Interviewer: The target is a HicA family toxin from a toxin-antitoxin system: MSNKDKLIKELKNNPKNIRFEILKKLLEDFGYECFNKGGSHYQFRKQGCDLITIPFKRPIKAIYVKMVLKAIEESKE

The starting antibody Fv, numbered sequentially along each chain, is: VH: EVQLLESGGGLVQPGGSLRLSCAASGFTFRKYGMSWVRQAPGKGLEWVSAISTSGGSTYYADSVKGRFTISRDNSKNTLYLQMNSLRAEDTAVYYCVKFKKSSRGERSYAFESWGRGTTVTVSS VL: QSVLTQPPSVSEAPGQRVTIACSGSSSNIGRSGVSWYQQLPGKAPTLLIYYNNKRPSGVSDRFSGSKSGTSASLAISGLQSEDEADYYCAALDSSSMQQVFGGGTKVTVL

Predicted complex (target, then binder):
């Protein structure tokens, strides 16, 4: 099991107190491009997939962690 | 077997409108992003538009922004392209295409499956 | 003018190897994987290569792809008459989130 697979499993089990940078790196590993238009929200785009918008806040609400995990699962072959 | 069947092409005057449809079968339509690609007579391929799995994210080539609208109905397994304010340069065969899903770490989307196309002719 | 640059045509004798160059930029080929499409005369395009060098099921291993920097190449070995077609490279341009194609290369078997 890779370090990224262990991270995904841990996030599924405990989505609390997760840093924005962890979600950003995870989405980028799955081919998303990160954009920000100067606000508090970051847009992650991967053509053919739904847009993911995540606020840059401390801590990240668990709903955003779950949204990222769902998107990664849907983007896999 | 994946099948993509385009319809709705035809002859239209400049400034007119057409709506293209693409009936999809042989795969779980709602799980795939879709796109339109066109080819003018004797010319190369030109990407037109793409849409996400839910339809919530759309992308357009600069040549069609503001005039074309991509949409999908996942309950009918159908992709659409509404084309307004048509111009002579929009004359082409329009292909419905299905994205290939990418593996972890891949930064690409390939067009895995193509329909046979529907012809749009914009002429006075 | 296409965003990705391909030669308009290449030719070789049967059994030989032909290569097709595809030149782009840092925001497209330099960042995103390259796909290649074959379009036989009068037919719709079909996917030949995805993510630089991978072949879909059913595509002959006579077709191979590679990428270096902002350039990509398609090679066809053991050239056959049925390989006479137009070939297109494509990549996502990450700055615009738009797909871009090359202008196409006609392969002629001499």
């Amino acid at each position: 099991m890779s370090n990224k697979d262990k991270l995904i499993k841990e996030l599924k089990n405990n989505p609390k107190n997760i840093r924005f940078e962890i979600l950003k790196k995870l989405l980028e590993d799955f081919g998303y491009e990160c954009f920000n238009k100067g606000g508090s929200h970051y847009q992650f785009r991967k053509q053919g997939c739904d847009l993911i918008t995540i606020p840059f806040k401390r801590p990240i609400k668990a709903i955003y962690v779950k949204m990222v995990l769902k998107a990664i699962e849907e983007s896999k072959e | 077997e994946v099948q993509l069947l385009e319809s709705g092409g035809g002859l239209v005057q400049p400034g007119g409108s057409l709506r293209l449809s693409c009936a999809a079968s042989g795969f779980t339509f709602r799980k795939y992003g879709m796109s339109w690609v066109r080819q003018a007579p004797g010319k190369g391929l030109e990407w037109v538009s793409a849409i996400s799995t839910s339809g919530g994210s759309t992308y357009y080539a600069d040549s069609v922004k503001g005039r074309f609208t991509i949409s999908r109905d996942n309950s009918k397994n159908t992709l659409y392209l509404q084309m307004n304010s048509l111009r002579a340069e929009d004359t082409a065969v329009y292909y419905c295409v299905k994205f290939k899903k990418s593996s972890r770490g891949e930064r690409s989307y390939a067009f895995e499956s193509w329909g046979r196309g529907t012809t749009v002719t914009v002429s006075s | 003018q296409s965003v990705l640059t391909q030669p308009p045509s290449v030719s070789e004798a049967p059994g030989q190897r032909v290569t097709i160059a595809c030149s782009g930029s840092s925001s497209n080929i330099g960042r995103s994987g390259v796909s290649w499409y074959q379009q036989l005369p009068g037919k719709a395009p079909t996917l030949l290569i995805y993510y630089n060098n991978k072949r879909p099921s059913g595509v002959s291993d006579r077709f191979s792809g590679s990428k270096s920097g902002t350039s990509a190449s398609l090679a066809i070995s053991g050239l056959q008459s049925e390989d006479e077609a137009d070939y297109y490279c494509a990549a996502l341009d990450s700055s615009s989130m738009q797909q871009v194609f090359g202008g196409g290369t006609k392969v002629t078997v001499l």

Where do they meet?

Designer: Mainly at the target's Arg45 to Leu51, a strand and loop held by heavy CDR-H2, CDR-H3 and light CDR-L3. Nearby, target Glu33 pairs with arginines from both chains. All structures and binding effects here are computed, not measured.

Interviewer: What happens with heavy glycine 55 to arginine, serine 57 to leucine and arginine 107 to isoleucine?

Designer: Predicted binding is sharply reduced, and no reliable pose emerges. Heavy Gly55 only grazes target Asp50, but heavy Ser57 hydrogen-bonds to the target's Leu51 backbone and heavy Arg107 forms a salt bridge with Glu33. Hydrocarbon side chains can do neither, though the blame can't be divided.

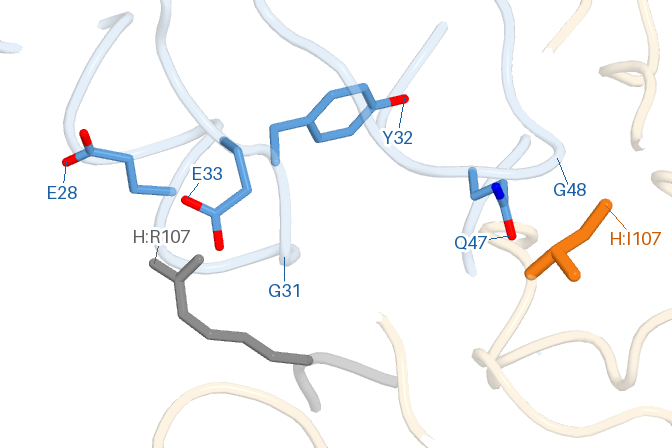
Heavy arginine 107 to isoleucine, overlaid on the earlier pose near target Gly31, Tyr32 and Glu33, with the old side chain gray, the new orange and target residues blue. Only one of the repeated predictions is pictured each time, with dashes for its possible hydrogen bonds; some don't hold up in repeat predictions, and the text doesn't count them.

Interviewer: And heavy lysine 101 to arginine and serine 103 to aspartate, with light arginine 31 to lysine?

Designer: These are expected to hurt, and the pose is uncertain. Heavy Lys101 originally touches the target's Glu74 backbone, Lys76 and Glu77, while light Arg31 pairs with target Glu33. Heavy Ser103 brushes target Glu77, which might repel an aspartate, but no swap is isolated.

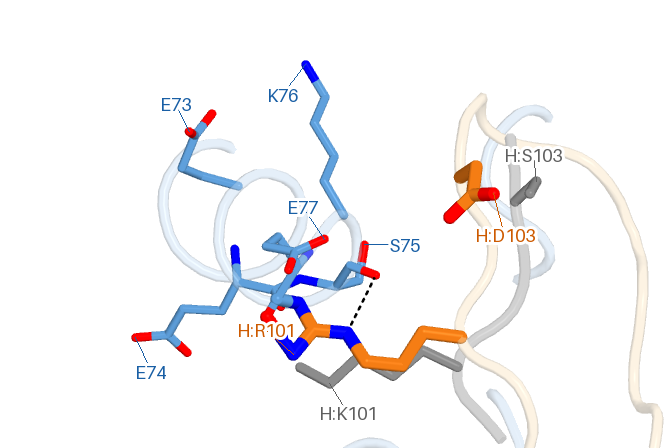
Heavy lysine 101 to arginine and serine 103 to aspartate beside target Glu73 to Glu77.

Interviewer: How about heavy tyrosine 59 to glutamine, phenylalanine 99 to arginine and serine 102 to alanine?

Designer: The mutant is predicted to destabilize the complex greatly, leaving no dependable pose. It removes both aromatic rings lying against target Gln47, along with the hydroxyls that bond to target Arg45 and Lys46. Any of these could matter.

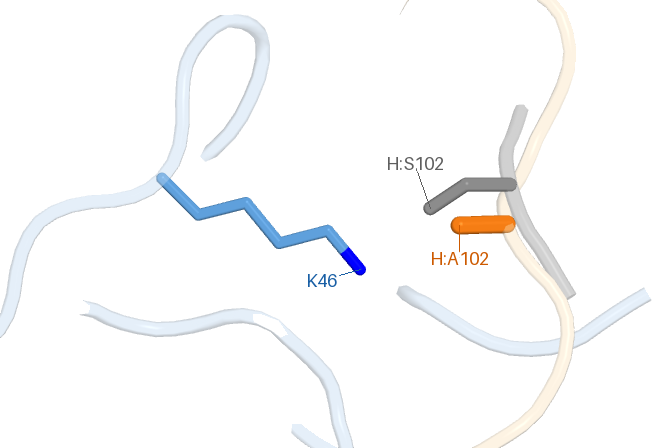
Heavy serine 102 to alanine near target Lys46.

Interviewer: What about heavy tyrosine 109 to arginine alone?

Designer: Predicted binding is essentially unchanged, so the starting design stays. The tyrosine rests against target Lys46. Arginine puts a like charge there, and light Arg31 loses its packing on target Glu33. The contacts don't explain why this is tolerated.

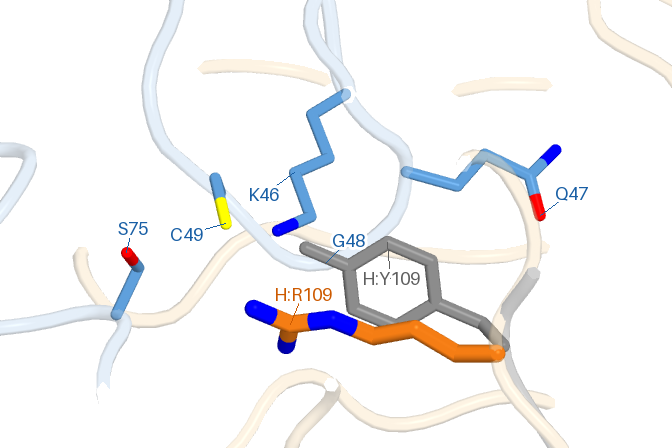
Heavy tyrosine 109 to arginine near target Lys46 to Cys49.

Interviewer: What of heavy threonine 53 to isoleucine, lysine 101 to proline and alanine 110 to serine?

Designer: Predicted binding is improved, making this the best design so far. Heavy Ile53 keeps the backbone bond to target Gly48, and heavy 110 still has no steady contact. Heavy Pro101 lies against target Lys46, giving up the lysine's contacts around Glu74 to Glu77. Heavy Arg107 gains a bond to the target's Tyr32 backbone, while heavy Arg104 leaves Asp5 and Phe30. Proline may stiffen CDR-H3 usefully, but the swaps share the credit.

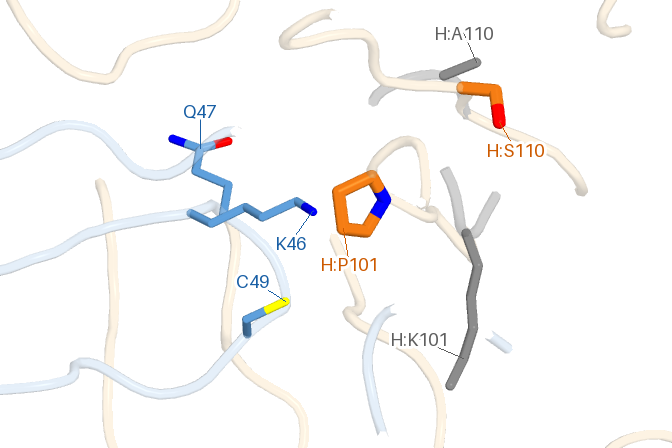
Heavy lysine 101 to proline and alanine 110 to serine near target Lys46, Gln47 and Cys49, with the old binder overlaid on the new pose.

Interviewer: On that design, what does heavy serine 54 to valine do?

Designer: It is predicted to diminish binding severely, with no trustworthy pose. The serine hydrogen-bonds to target Asp50 through both backbone and side chain. Valine has no hydroxyl and probably puts a greasy branch against the carboxylate.

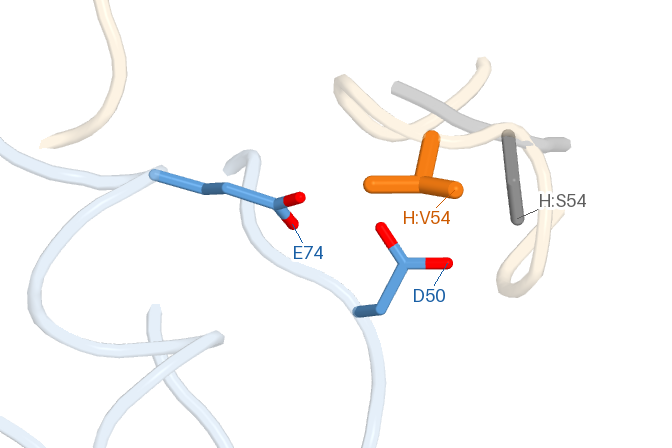
Heavy serine 54 to valine near target Asp50 and Glu74.

Interviewer: And heavy serine 57 to arginine?

Designer: This is expected to hurt badly, and the pose is unresolved. Serine's short side chain reaches the target's Leu51 backbone. Arginine, like the earlier leucine, may be too bulky for that close approach.

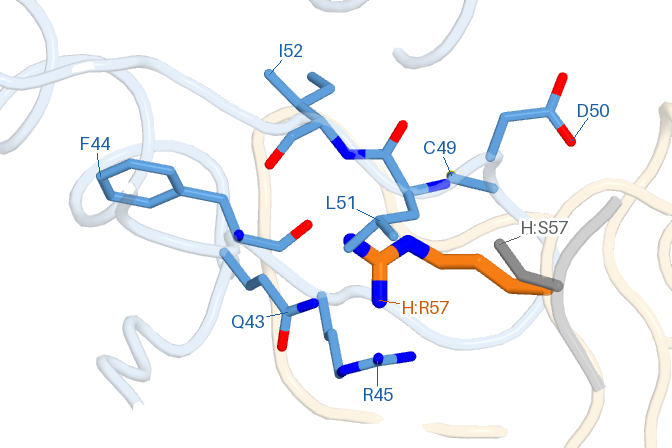
Heavy serine 57 to arginine, overlaid on the earlier pose near target Arg45, Asp50 and Leu51.

Interviewer: Take heavy phenylalanine 99 to aspartate and glycine 105 to isoleucine, with light methionine 97 to leucine.

Designer: Predicted binding is greatly reduced, without a credible pose. Heavy Phe99 covers target Gln47 and Gly48, heavy Gly105 skims Asp29 to Gly31, and light Met97 spreads over Glu33, Phe35 and Arg45. A buried charge, added bulk or a shorter, branched chain could each be responsible.

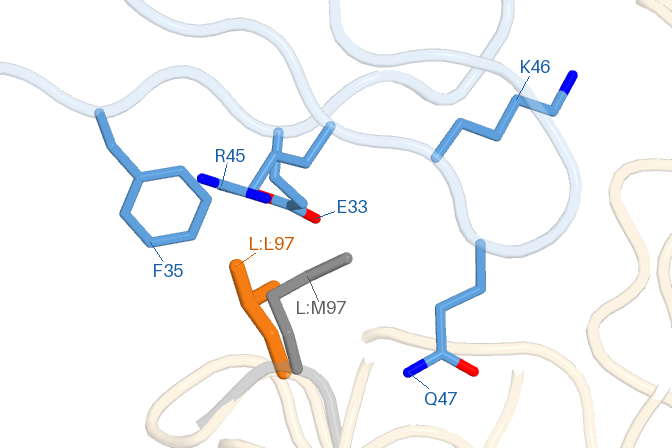
Light methionine 97 to leucine, overlaid on the earlier pose near target Glu33, Phe35 and Arg45 to Gln47.

Interviewer: What happens with heavy tyrosine 109 to phenylalanine?

Designer: The swap is predicted to boost binding, and it joins the best design so far. By now the tyrosine touches target Gln47 and bonds to its backbone, whereas phenylalanine makes no steady contact. Heavy Pro101 shifts from target Lys46 onto Gly48 and Cys49, and light Arg31 settles against Glu33, although heavy Ser54 and Tyr59 give up some contact. The benefit seems indirect, perhaps through reseating CDR-H3.

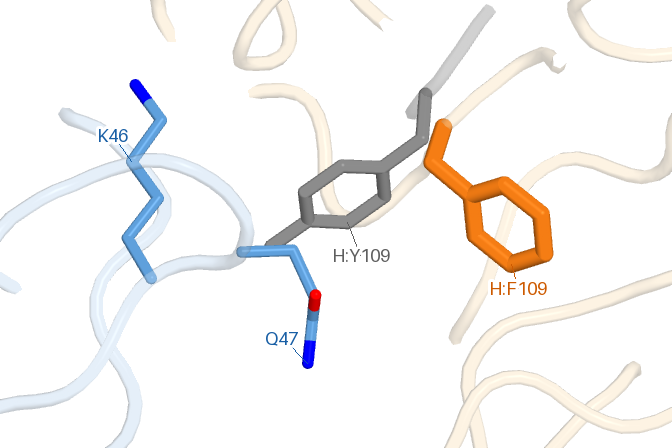
Heavy tyrosine 109 to phenylalanine near target Lys46 and Gln47.

Interviewer: How does heavy arginine 107 to histidine fare?

Designer: It is predicted to destabilize the complex substantially. Arginine forms a salt bridge with target Glu33 and bonds to the backbone of Glu28 and Tyr32. Histidine still hydrogen-bonds to Glu33 and finds the Gly31 backbone, but it is shorter and mostly neutral. Charge and reach both appear important.

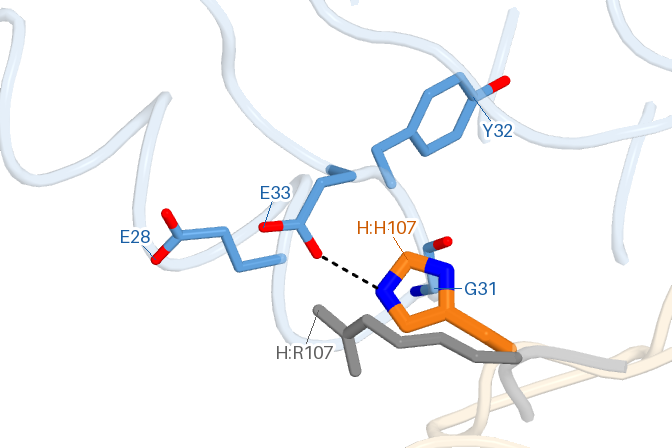
Heavy arginine 107 to histidine among target Glu28, Gly31, Tyr32 and Glu33.

Interviewer: And light glutamine 99 to glycine?

Designer: That is expected to help, and the mutant becomes the best design so far. The glutamine touches and hydrogen-bonds to target Gln47. Glycine gives that up, but heavy Tyr59 and Phe109 now close against Gln47. Removing the side chain may make room for a better fit with the rings.

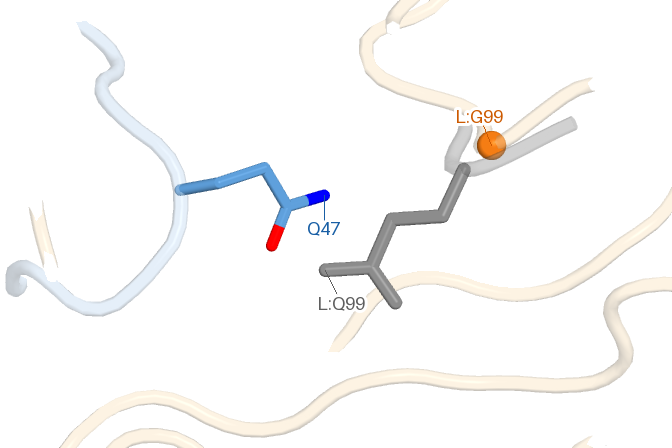
Light glutamine 99 to glycine near target Gln47.

Interviewer: What about heavy phenylalanine 99 to arginine on its own?

Designer: Predicted binding is strongly reduced. Arginine still lies against target Gln47 and Gly48, but heavy Ser52 loses its packing on Gly48, and heavy Pro101 leaves Gly48 and Cys49. New contacts from heavy Arg104 to target Lys4 and Phe30 don't compensate. An uncharged ring probably seats the target loop better.

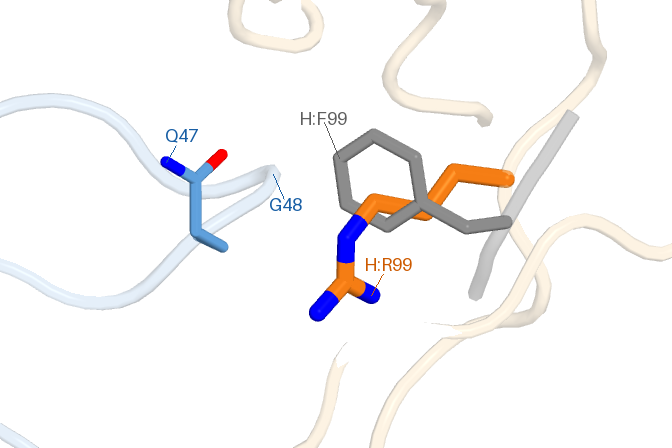
Heavy phenylalanine 99 to arginine beside target Gln47 and Gly48.

Interviewer: What does heavy tyrosine 59 to methionine do?

Designer: It is expected to hurt considerably. Tyrosine hydrogen-bonds to target Arg45 and lies against both Arg45 and Gln47. Methionine hardly reaches Arg45, and heavy Ser57 loses its bond to target Leu51, suggesting that the tyrosine also supports its neighbour.

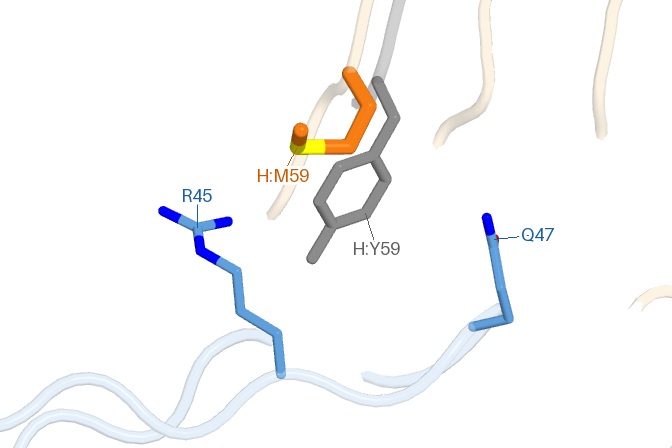
Heavy tyrosine 59 to methionine near target Arg45 and Gln47.

Interviewer: How about light serine 94 to histidine?

Designer: Predicted binding is reduced. Serine simply touches target Glu33. Histidine adds a hydrogen bond to it, but heavy Arg107 and light Met97 lose their packing there. The larger ring may crowd out more useful partners.

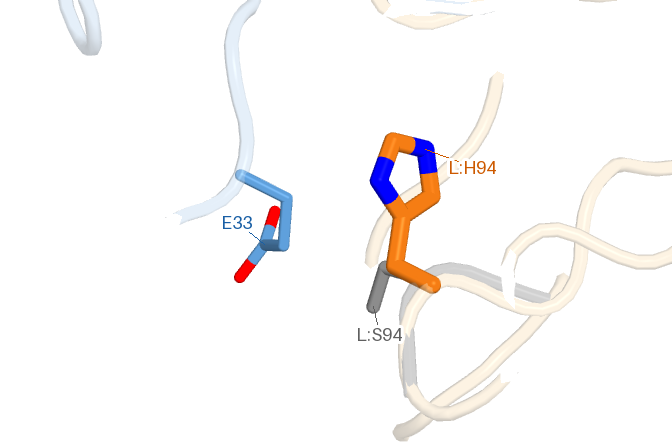
Light serine 94 to histidine beside target Glu33.

Interviewer: And heavy tyrosine 59 to histidine?

Designer: This is predicted to diminish binding markedly. Histidine only grazes target Arg45, without tyrosine's hydrogen bond or its contact with Gln47. Heavy Ser54 regains a backbone bond to target Asp50, but heavy Ser57 again lets go of Leu51. A smaller ring apparently isn't enough.

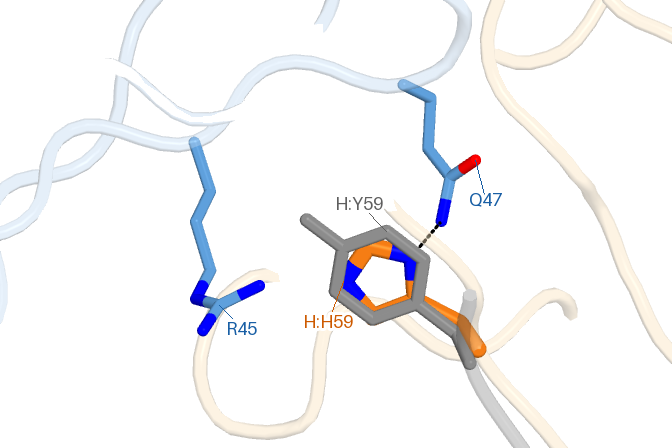
Heavy tyrosine 59 to histidine near target Arg45 and Gln47.

Interviewer: What of heavy tyrosine 59 to lysine?

Designer: Predicted binding is heavily reduced, and the pose is unreliable. Lysine could be repelled by target Arg45, but since methionine and histidine also fare poorly, losing the broad ring and its hydroxyl is the likelier common cause.

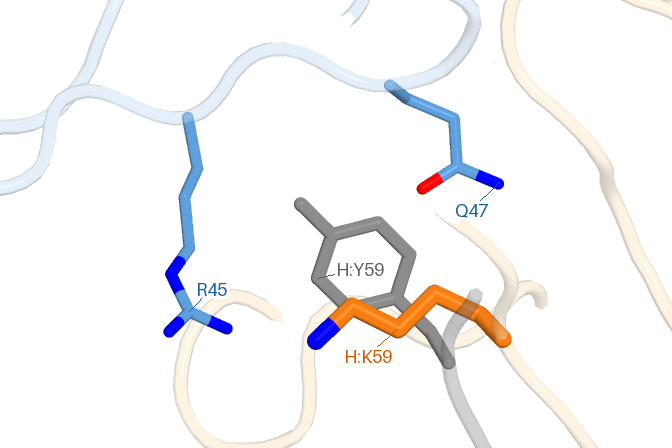
Heavy tyrosine 59 to lysine near target Arg45 and Gln47.

Interviewer: What happens with light arginine 31 to tyrosine?

Designer: The swap is predicted to destabilize the complex severely, with no convincing pose. The arginine rests against target Glu33 in a salt bridge, which neutral tyrosine cannot form. The earlier lysine keeps the charge but comes with other swaps, so whether charge alone suffices remains open.

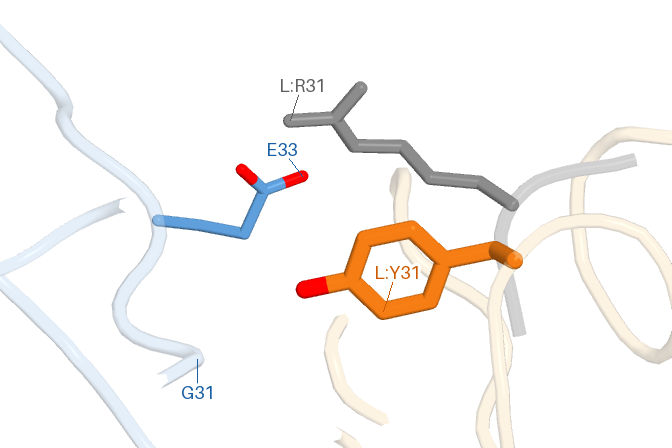
Light arginine 31 to tyrosine near target Gly31 and Glu33.

Interviewer: And heavy serine 52 to asparagine, arginine 104 to aspartate and phenylalanine 109 to leucine?

Designer: Together they are expected to hurt greatly, and the pose is in doubt. Heavy Ser52 fits against target Gly48 and Cys49 while bonding to Asp50, so asparagine may be too large. Heavy Arg104 only brushes target Lys4, and heavy Phe109 touches Gln47. Their separate effects are unknown.

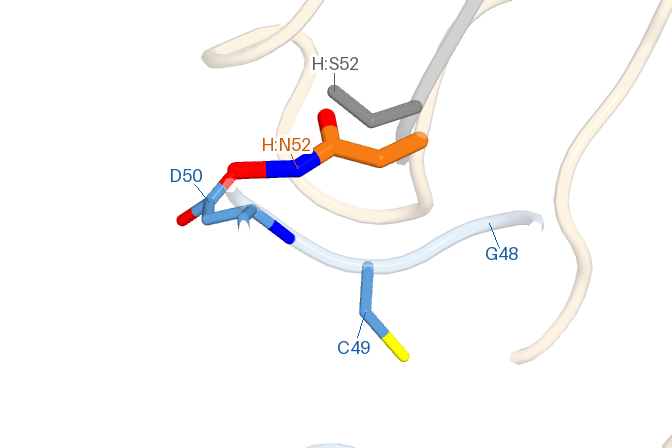
Heavy serine 52 to asparagine beside target Gly48, Cys49 and Asp50.

Interviewer: Which design is best overall?

Designer: The one carrying heavy Ile53, Pro101, Phe109 and Ser110 with light Gly99. Its predicted binding is greatly improved over the start, and its modelled interface is confident.

Its sequence is: VH: EVQLLESGGGLVQPGGSLRLSCAASGFTFRKYGMSWVRQAPGKGLEWVSAISISGGSTYYADSVKGRFTISRDNSKNTLYLQMNSLRAEDTAVYYCVKFKPSSRGERSFSFESWGRGTTVTVSS VL: QSVLTQPPSVSEAPGQRVTIACSGSSSNIGRSGVSWYQQLPGKAPTLLIYYNNKRPSGVSDRFSGSKSGTSASLAISGLQSEDEADYYCAALDSSSMQGVFGGGTKVTVL

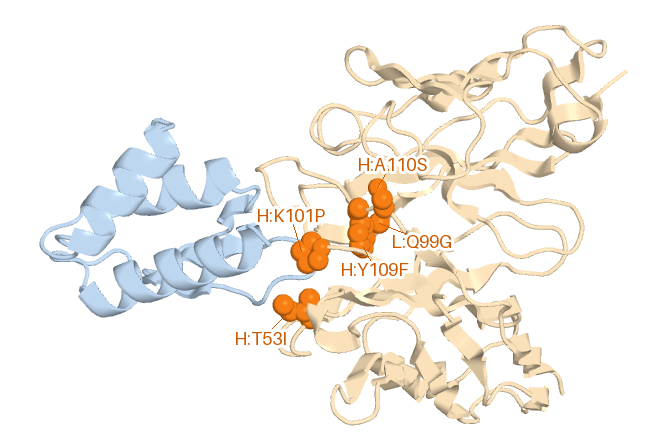
The final complex, with the target pale blue, the binder pale orange and side chains that differ from the start as orange spheres.

Interviewer: So what does this target want from a binder?

Designer: The predictions favor a close fit around its Arg45 to Leu51 segment. That means tyrosine at heavy 59 for target Arg45 and Gln47, phenylalanine at heavy 99 over Gln47 and Gly48, and small hydroxyl side chains at heavy 54 and 57, and probably 52, for Asp50 and the Leu51 backbone. Target Glu33 is best served by arginines at heavy 107 and light 31, with a small residue at light 94 and light Met97 lying alongside.

Near target Gln47, they favor phenylalanine at heavy 109 and glycine at light 99, even at the cost of hydrogen bonds. Heavy Pro101 sits against the same loop, though its own contribution is not isolated. They disfavor enlarging the contacting CDR-H2 serines, replacing the rings at heavy 59 and 99, removing the positive charges beside Glu33, and adding a hydrogen bond that displaces neighbouring contacts.